An arginine on a β-strand stands out in this site on ribosomal protein bS18 alanine N-acetyltransferase from Bacillota, a positive charge set among acidic and hydrophobic side chains. The binder facing it is a helical miniprotein of 92 residues.

Target sequence: MNYRLTPMERAHLPQAAELERQCFSDPWTEAQLAGELDNELLSLSAAVGEDGTVLGYAEVRVILDEGTLERIAVAPRYRRQGIAEALLDAYIQYGREHLAFLTLEVRAGNAPAIALYEKLGFREVGRRKNYYRAEHEDALLMTVEFDRHG

Starting binder sequence: MSLEEAAGKFSPSQLRDFAYVLLRFLPFEVRPEVGLPAPGMDLKAMVEYYEKSPKLQPYKEVILKVAEVLIRLGGKYASSEEFVEEVEKALQ

In silico complex, binder last:
Amino acid sequence: MNYRLTPMERAHLPQAAELERQCFSDPWTEAQLAGELDNELLSLSAAVGEDGTVLGYAEVRVILDEGTLERIAVAPRYRRQGIAEALLDAYIQYGREHLAFLTLEVRAGNAPAIALYEKLGFREVGRRKNYYRAEHEDALLMTVEFDRHG
Amino acid sequence: MSLEEAAGKFSPSQLRDFAYVLLRFLPFEVRPEVGLPAPGMDLKAMVEYYEKSPKLQPYKEVILKVAEVLIRLGGKYASSEEFVEEVEKALQ
Repeated sequence: MNYRLTPMERAHLPQAAELERQCFSDPWTEAQLAGELDNELLSLSAAVGEDGTVLGYAEVRVILDEGTLERIAVAPRYRRQGIAEALLDAYIQYGREHLAFLTLEVRAGNAPAIALYEKLGFREVGRRKNYYRAEHEDALLMTVEFDRHG
Repeated sequence: MSLEEAAGKFSPSQLRDFAYVLLRFLPFEVRPEVGLPAPGMDLKAMVEYYEKSPKLQPYKEVILKVAEVLIRLGGKYASSEEFVEEVEKALQ
């Protein structure tokens, strides 16, 4: 309970790049993250502690009324505190007002992530065979659809 | 500029923009055939990858038109509506 969700800002990028190195085998660099902030089609949100620590972040691409979760990362030491769920729930609340659906791709073997997405209402809608060539692993396409009664 | 000349000119983010805008112009049943860029893939490689899919063969012209619009806009647009509108014009 010592963090808030906020739009990502340039001041967050050094720590977001460190999160990338902690979370991914092919991490995005600070320069790449700056490019993401400059892309008008992307929404980046950060979970920031009271002391300014970036605990996690997420990125969603929005094309008209279609959203895609592009990236989600939580620092290993802050996992199991609901941060990933909070970031996703914020985008789900946005989607209920503004999107037809929110979709994502996830490694088929990433059971913890799949369980979280299913908890949040995502359902498998497709599969890309051997999409993650290095892992010899399929990508699952998972989608949550929204009822957009205005 | 041709696809050849545009090779390597777009970031992974811009290539994902291309893929997701393309989806707007395809029937729902073939959308899973639109793969996202793998590391190191450029625009030419993505178009070639889609052209190998039998299900996407009827949509080759749509794929090329979306790629042409990305190239013409230089991967810069104020909104997704701008990109989509330019594709709509190109397909008329």

All structures are predicted, and every change in binding is calculated from them rather than measured. Each trial is compared with the parent, the best design up to that point.

## Trial 1: position 31

Changing binder arginine 31 to tyrosine is predicted to weaken binding. In the parent, this helix 3 arginine forms a salt bridge with target Glu66. The variant cannot be placed reliably on the target, plausibly because a neutral ring cannot replace that charge pair.

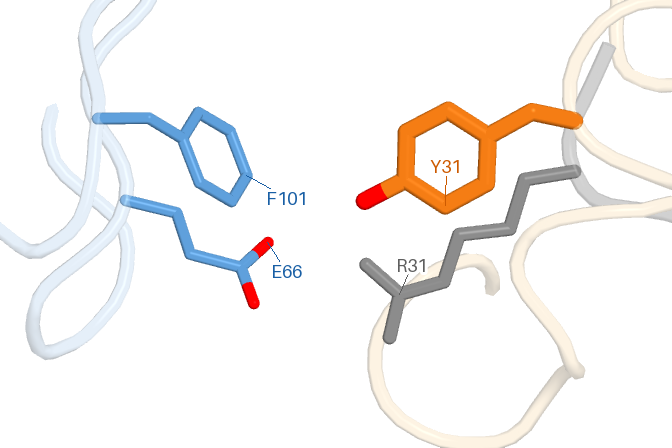
Arginine 31 to tyrosine, overlaid on the parent's pose, with the old side chain gray, the new one orange, and target Glu66 and Phe101 blue. Dashes in these pictures mark polar contacts in a single prediction; the text counts only contacts that most of the models share.

## Trial 2: position 78

The substitution of alanine 78 to tyrosine leaves predicted binding essentially unchanged. Either side chain at this loop position only grazes target Glu40, and the parent is kept.

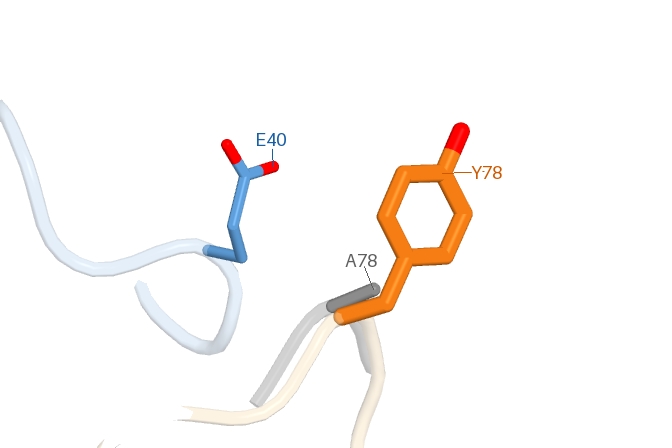
Alanine 78 to tyrosine, beside target Glu40.

## Trial 3: position 81

Glutamate 81 to aspartate is disfavored by the calculation. Glu81, in helix 6, rests against target Leu64. Aspartate keeps the charge but is one methylene shorter and may not reach, although its binding geometry is uncertain.

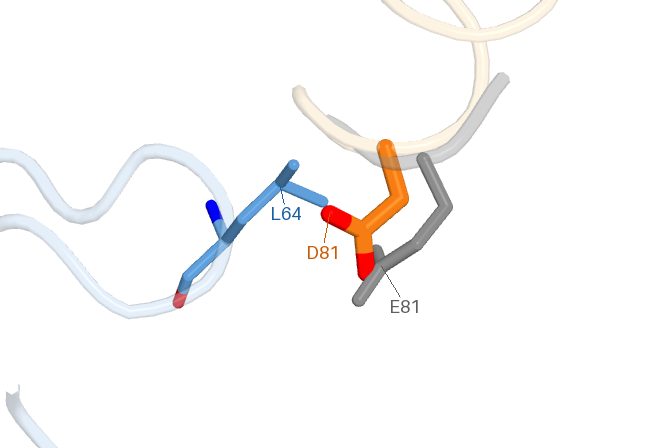
Glutamate 81 to aspartate, overlaid on the parent's pose near target Leu64.

## Trial 4: positions 13 and 33

Combining serine 13 to lysine with glutamate 33 to tyrosine gives a far poorer predicted binder. Ser13, in helix 2, hydrogen-bonds to target Glu36 and Asn39 and has a backbone hydrogen bond with Arg61, whereas Glu33, in helix 3, only brushes target Arg128. Lysine may be too long for the serine's polar niche, but no dependable complex emerges, and either substitution could be responsible.

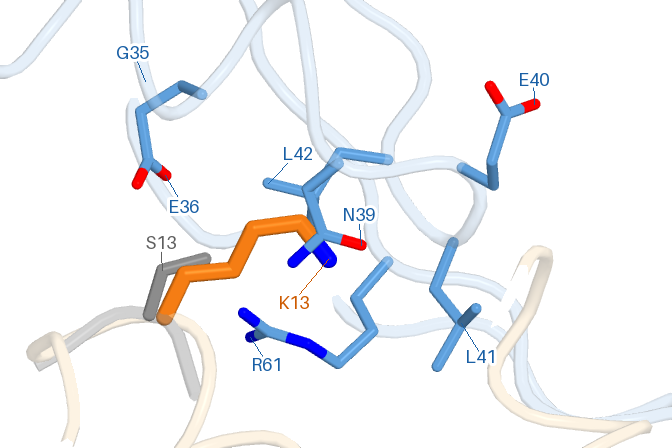
Serine 13 to lysine, overlaid on the parent's pose among target Glu36, Asn39 and Arg61.

## Trial 5: position 32

Proline 32 to aspartate is inferior by the score. The helix 3 proline makes a backbone hydrogen bond with target Arg128. An acid might seem a natural partner for that arginine, but the variant has no well-defined placement, and the contacts do not explain the loss.

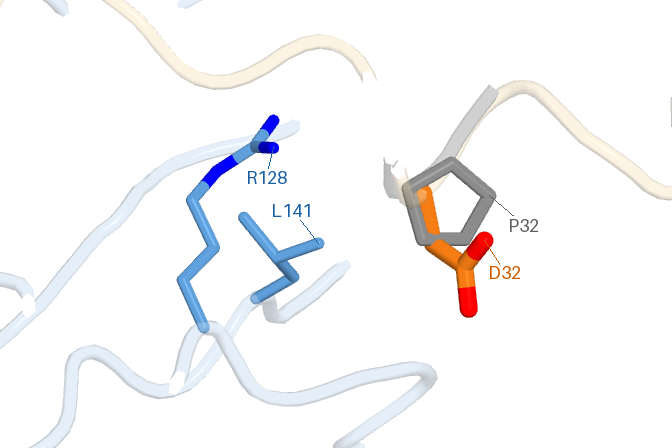
Proline 32 to aspartate, overlaid on the parent's pose near target Arg128 and Leu141.

## Trial 6: positions 16 and 32

Together, arginine 16 to lysine and proline 32 to valine are predicted to strengthen binding greatly. Arg16, in helix 2, pairs with target Glu70 but lies close to the like charge of target Arg61. Lys16 keeps the salt bridge and lies against Arg61, perhaps with less repulsion. Val32 loses the backbone bond to Arg128 and has no persistent target contact in this model. Neither substitution can be credited alone, and both are carried forward.

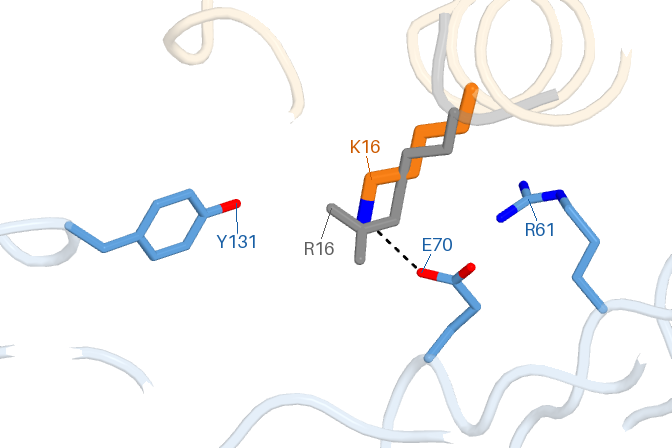
Arginine 16 to lysine, with target Arg61, Glu70 and Tyr131.

## Trial 7: position 80

The calculation strongly disfavors serine 80 to glutamate. Ser80, in helix 6, nestles against target Leu41 and Ile63 and hydrogen-bonds to the backbone of Leu64. A larger, charged group probably fits this hydrophobic setting badly, and the variant finds no reliable placement.

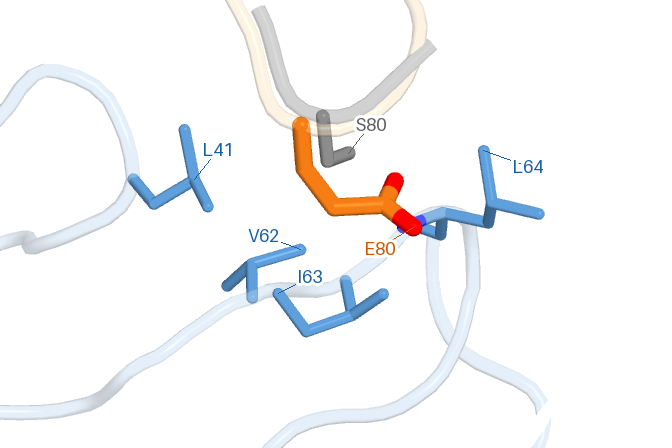
Serine 80 to glutamate, overlaid on the parent's pose beside target Leu41, Ile63 and Leu64.

## Trial 8: positions 13 and 21

Serine 13 to alanine, paired with valine 21 to leucine, is far inferior by the score. Alanine lacks the hydroxyl that bonds to target Glu36 and Asn39, while leucine enlarges a helix 2 residue touching target Ile63. The modelled complex is uncertain, and this trial cannot separate the two effects.

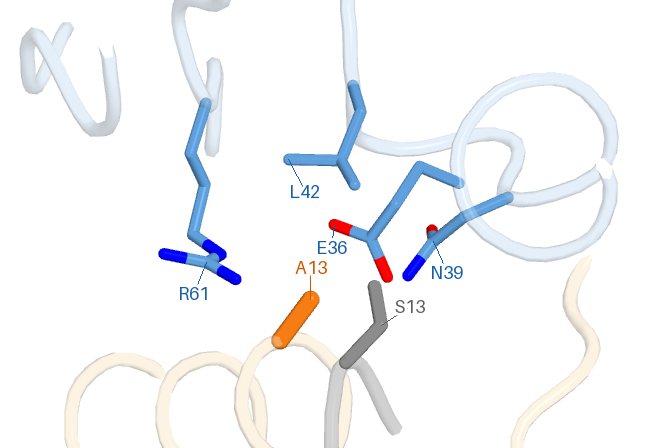
Serine 13 to alanine, with target Glu36, Asn39, Leu42 and Arg61.

## Trial 9: position 21

Valine 21 to phenylalanine yields a poorer predicted binder. The ring keeps the contact with target Ile63 and reaches Leu41, but binder Ser80 loses its own contact with Leu41. The added bulk seems to gain one interaction at a neighbor's expense.

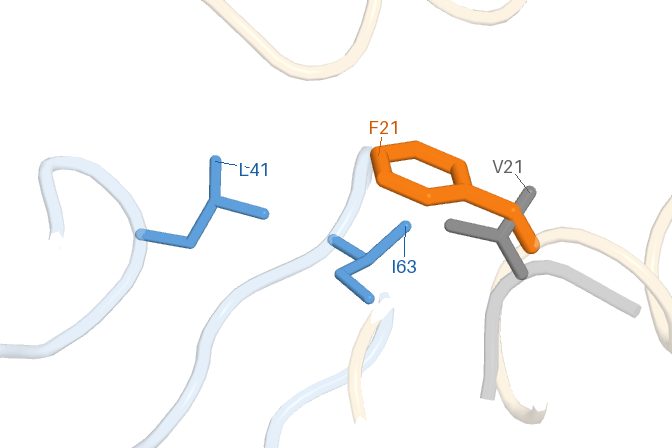
Valine 21 to phenylalanine, beside target Leu41 and Ile63.

## Trial 10: positions 21 and 31

Valine 21 to leucine with arginine 31 to lysine is predicted to weaken binding. Leu21 still meets target Ile63, but Lys31 does not sustain the salt bridge to Glu66. Elsewhere, binder Ser13 loses its backbone bond with Arg61, Arg24 its salt bridge with Asp65, and Ser80 its contact with Leu41. This setback is milder than that of trial 8, which shares Leu21, suggesting that removing the Ser13 hydroxyl is costly there.

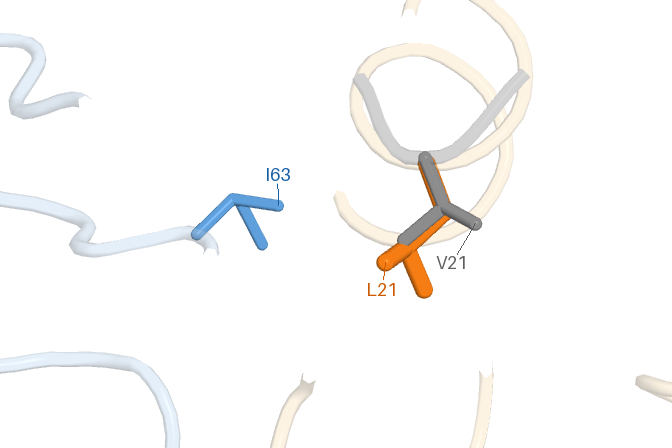
Valine 21 to leucine, next to target Ile63.

## Trial 11: position 20

Tyrosine 20 to arginine is strongly favored by the calculation. Tyr20, in helix 2, lies against target Arg61 and Thr68. Arg20 contacts Arg61 and Ile63 and forms salt bridges with target Glu70 and Glu105. These apparently outweigh both the nearby positive charge of Arg61 and the loss of the bridge from binder Lys16 to Glu70. The variant becomes the parent.

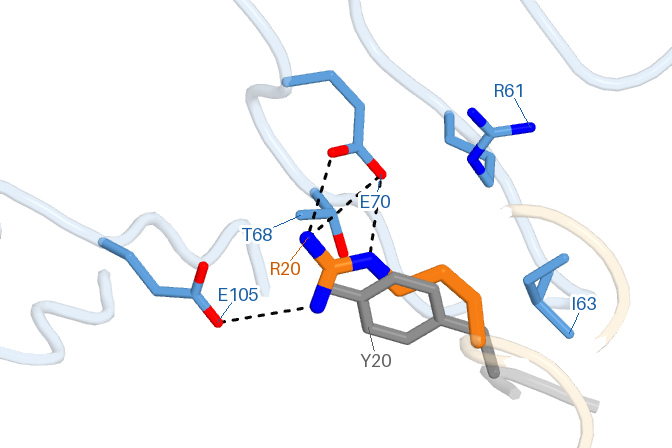
Tyrosine 20 to arginine, among target Arg61, Ile63, Thr68, Glu70 and Glu105.

## Trial 12: position 80

Changing serine 80 to tyrosine produces a much poorer predicted binder. The serine's fit against target Leu41, Ile63 and the Leu64 backbone gives way to an unresolved arrangement. Since neutral tyrosine fares badly just as glutamate does, size is the likely common problem.

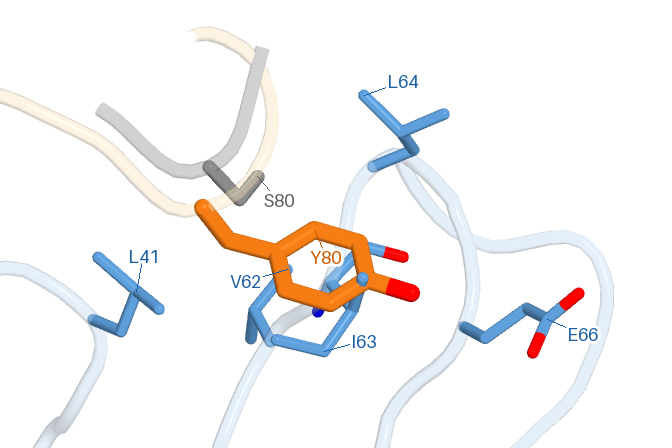
Serine 80 to tyrosine, overlaid on the parent's pose near target Leu41, Ile63 and Leu64.

## Trial 13: position 33

Glutamate 33 to valine is predicted to weaken binding sharply. Glu33 makes only glancing contact with target Arg128, and the variant cannot be positioned with confidence, so contacts do not account for so large an effect. Lost electrostatic attraction or valine's low helix propensity may contribute.

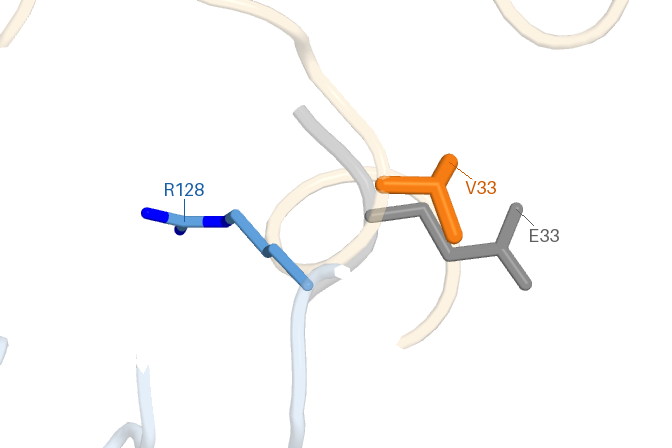
Glutamate 33 to valine, overlaid on the parent's pose beside target Arg128.

## Trial 14: position 24

Arginine 24 to tyrosine is superior by the score. Arg24, in helix 2, touches target Leu64 and Glu66 and forms salt bridges with Asp65 and Glu66. Tyrosine gives up the bridges but lies across Ile63, Leu64 and Glu66, suggesting that covering this hydrophobic stretch is worth more than the charge pairs. The substitution is retained.

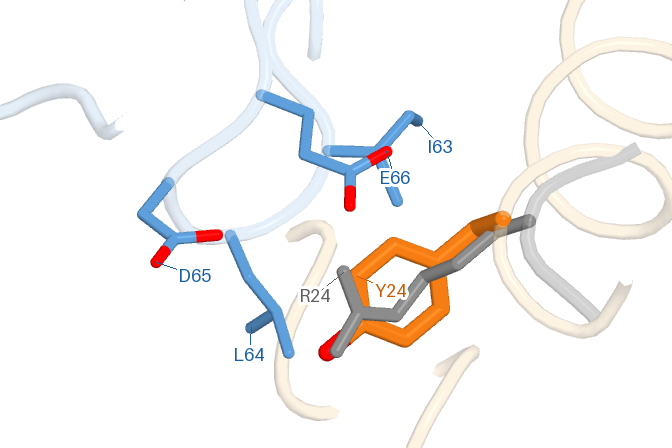
Arginine 24 to tyrosine, with target Ile63, Leu64, Asp65 and Glu66.

## Trial 15: position 81

Glutamate 81 to arginine is about neutral by the score. Arginine preserves the contact with target Leu64, although binder Lys16 loses touch with Arg61. Taken with the aspartate result, this suggests that length matters more here than charge. The parent stands.

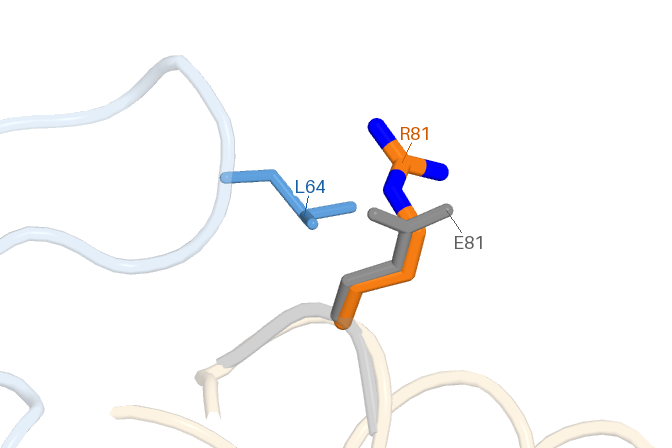
Glutamate 81 to arginine, beside target Leu64.

## The resulting interface

The best design is that of trial 14, a far better predicted binder than the start, with a confidently modelled interface. It carries arginine 16 to lysine, tyrosine 20 to arginine, arginine 24 to tyrosine and proline 32 to valine.

Final binder sequence: MSLEEAAGKFSPSQLKDFARVLLYFLPFEVRVEVGLPAPGMDLKAMVEYYEKSPKLQPYKEVILKVAEVLIRLGGKYASSEEFVEEVEKALQ

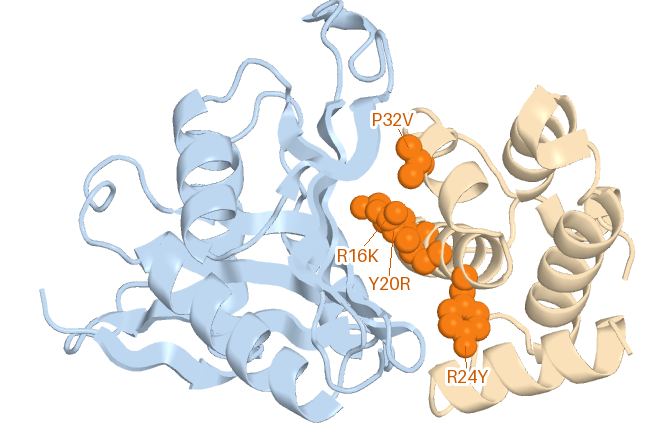
The final complex, with the target pale blue, the binder pale orange and the substituted side chains as orange spheres.

The predictions favor an interface centered on helix 2. There, binder Ser13 bonds to target Glu36 and Asn39, Lys16 and Asp17 engage Arg61, and an arginine at position 20 reaches Glu70 and Glu105. A compact valine at 21 and an aromatic ring at 24 cover target Ile63. Helix 6 extends this hydrophobic contact, preferably with a small serine at 80 and a long side chain of either charge at 81.

In helix 3, the calculation favors arginine at 31, paired with target Glu66, and glutamate at 33. In the final model, binder Val32 contacts target Gly126 and Leu141, and positions 31, 32 and 34 make backbone hydrogen bonds with Arg128, although valine's separate contribution is untested. The predictions argue against extra bulk at 21 or 80, aspartate at 32 or 81, replacing Arg31 or Glu33, and probably replacing Ser13.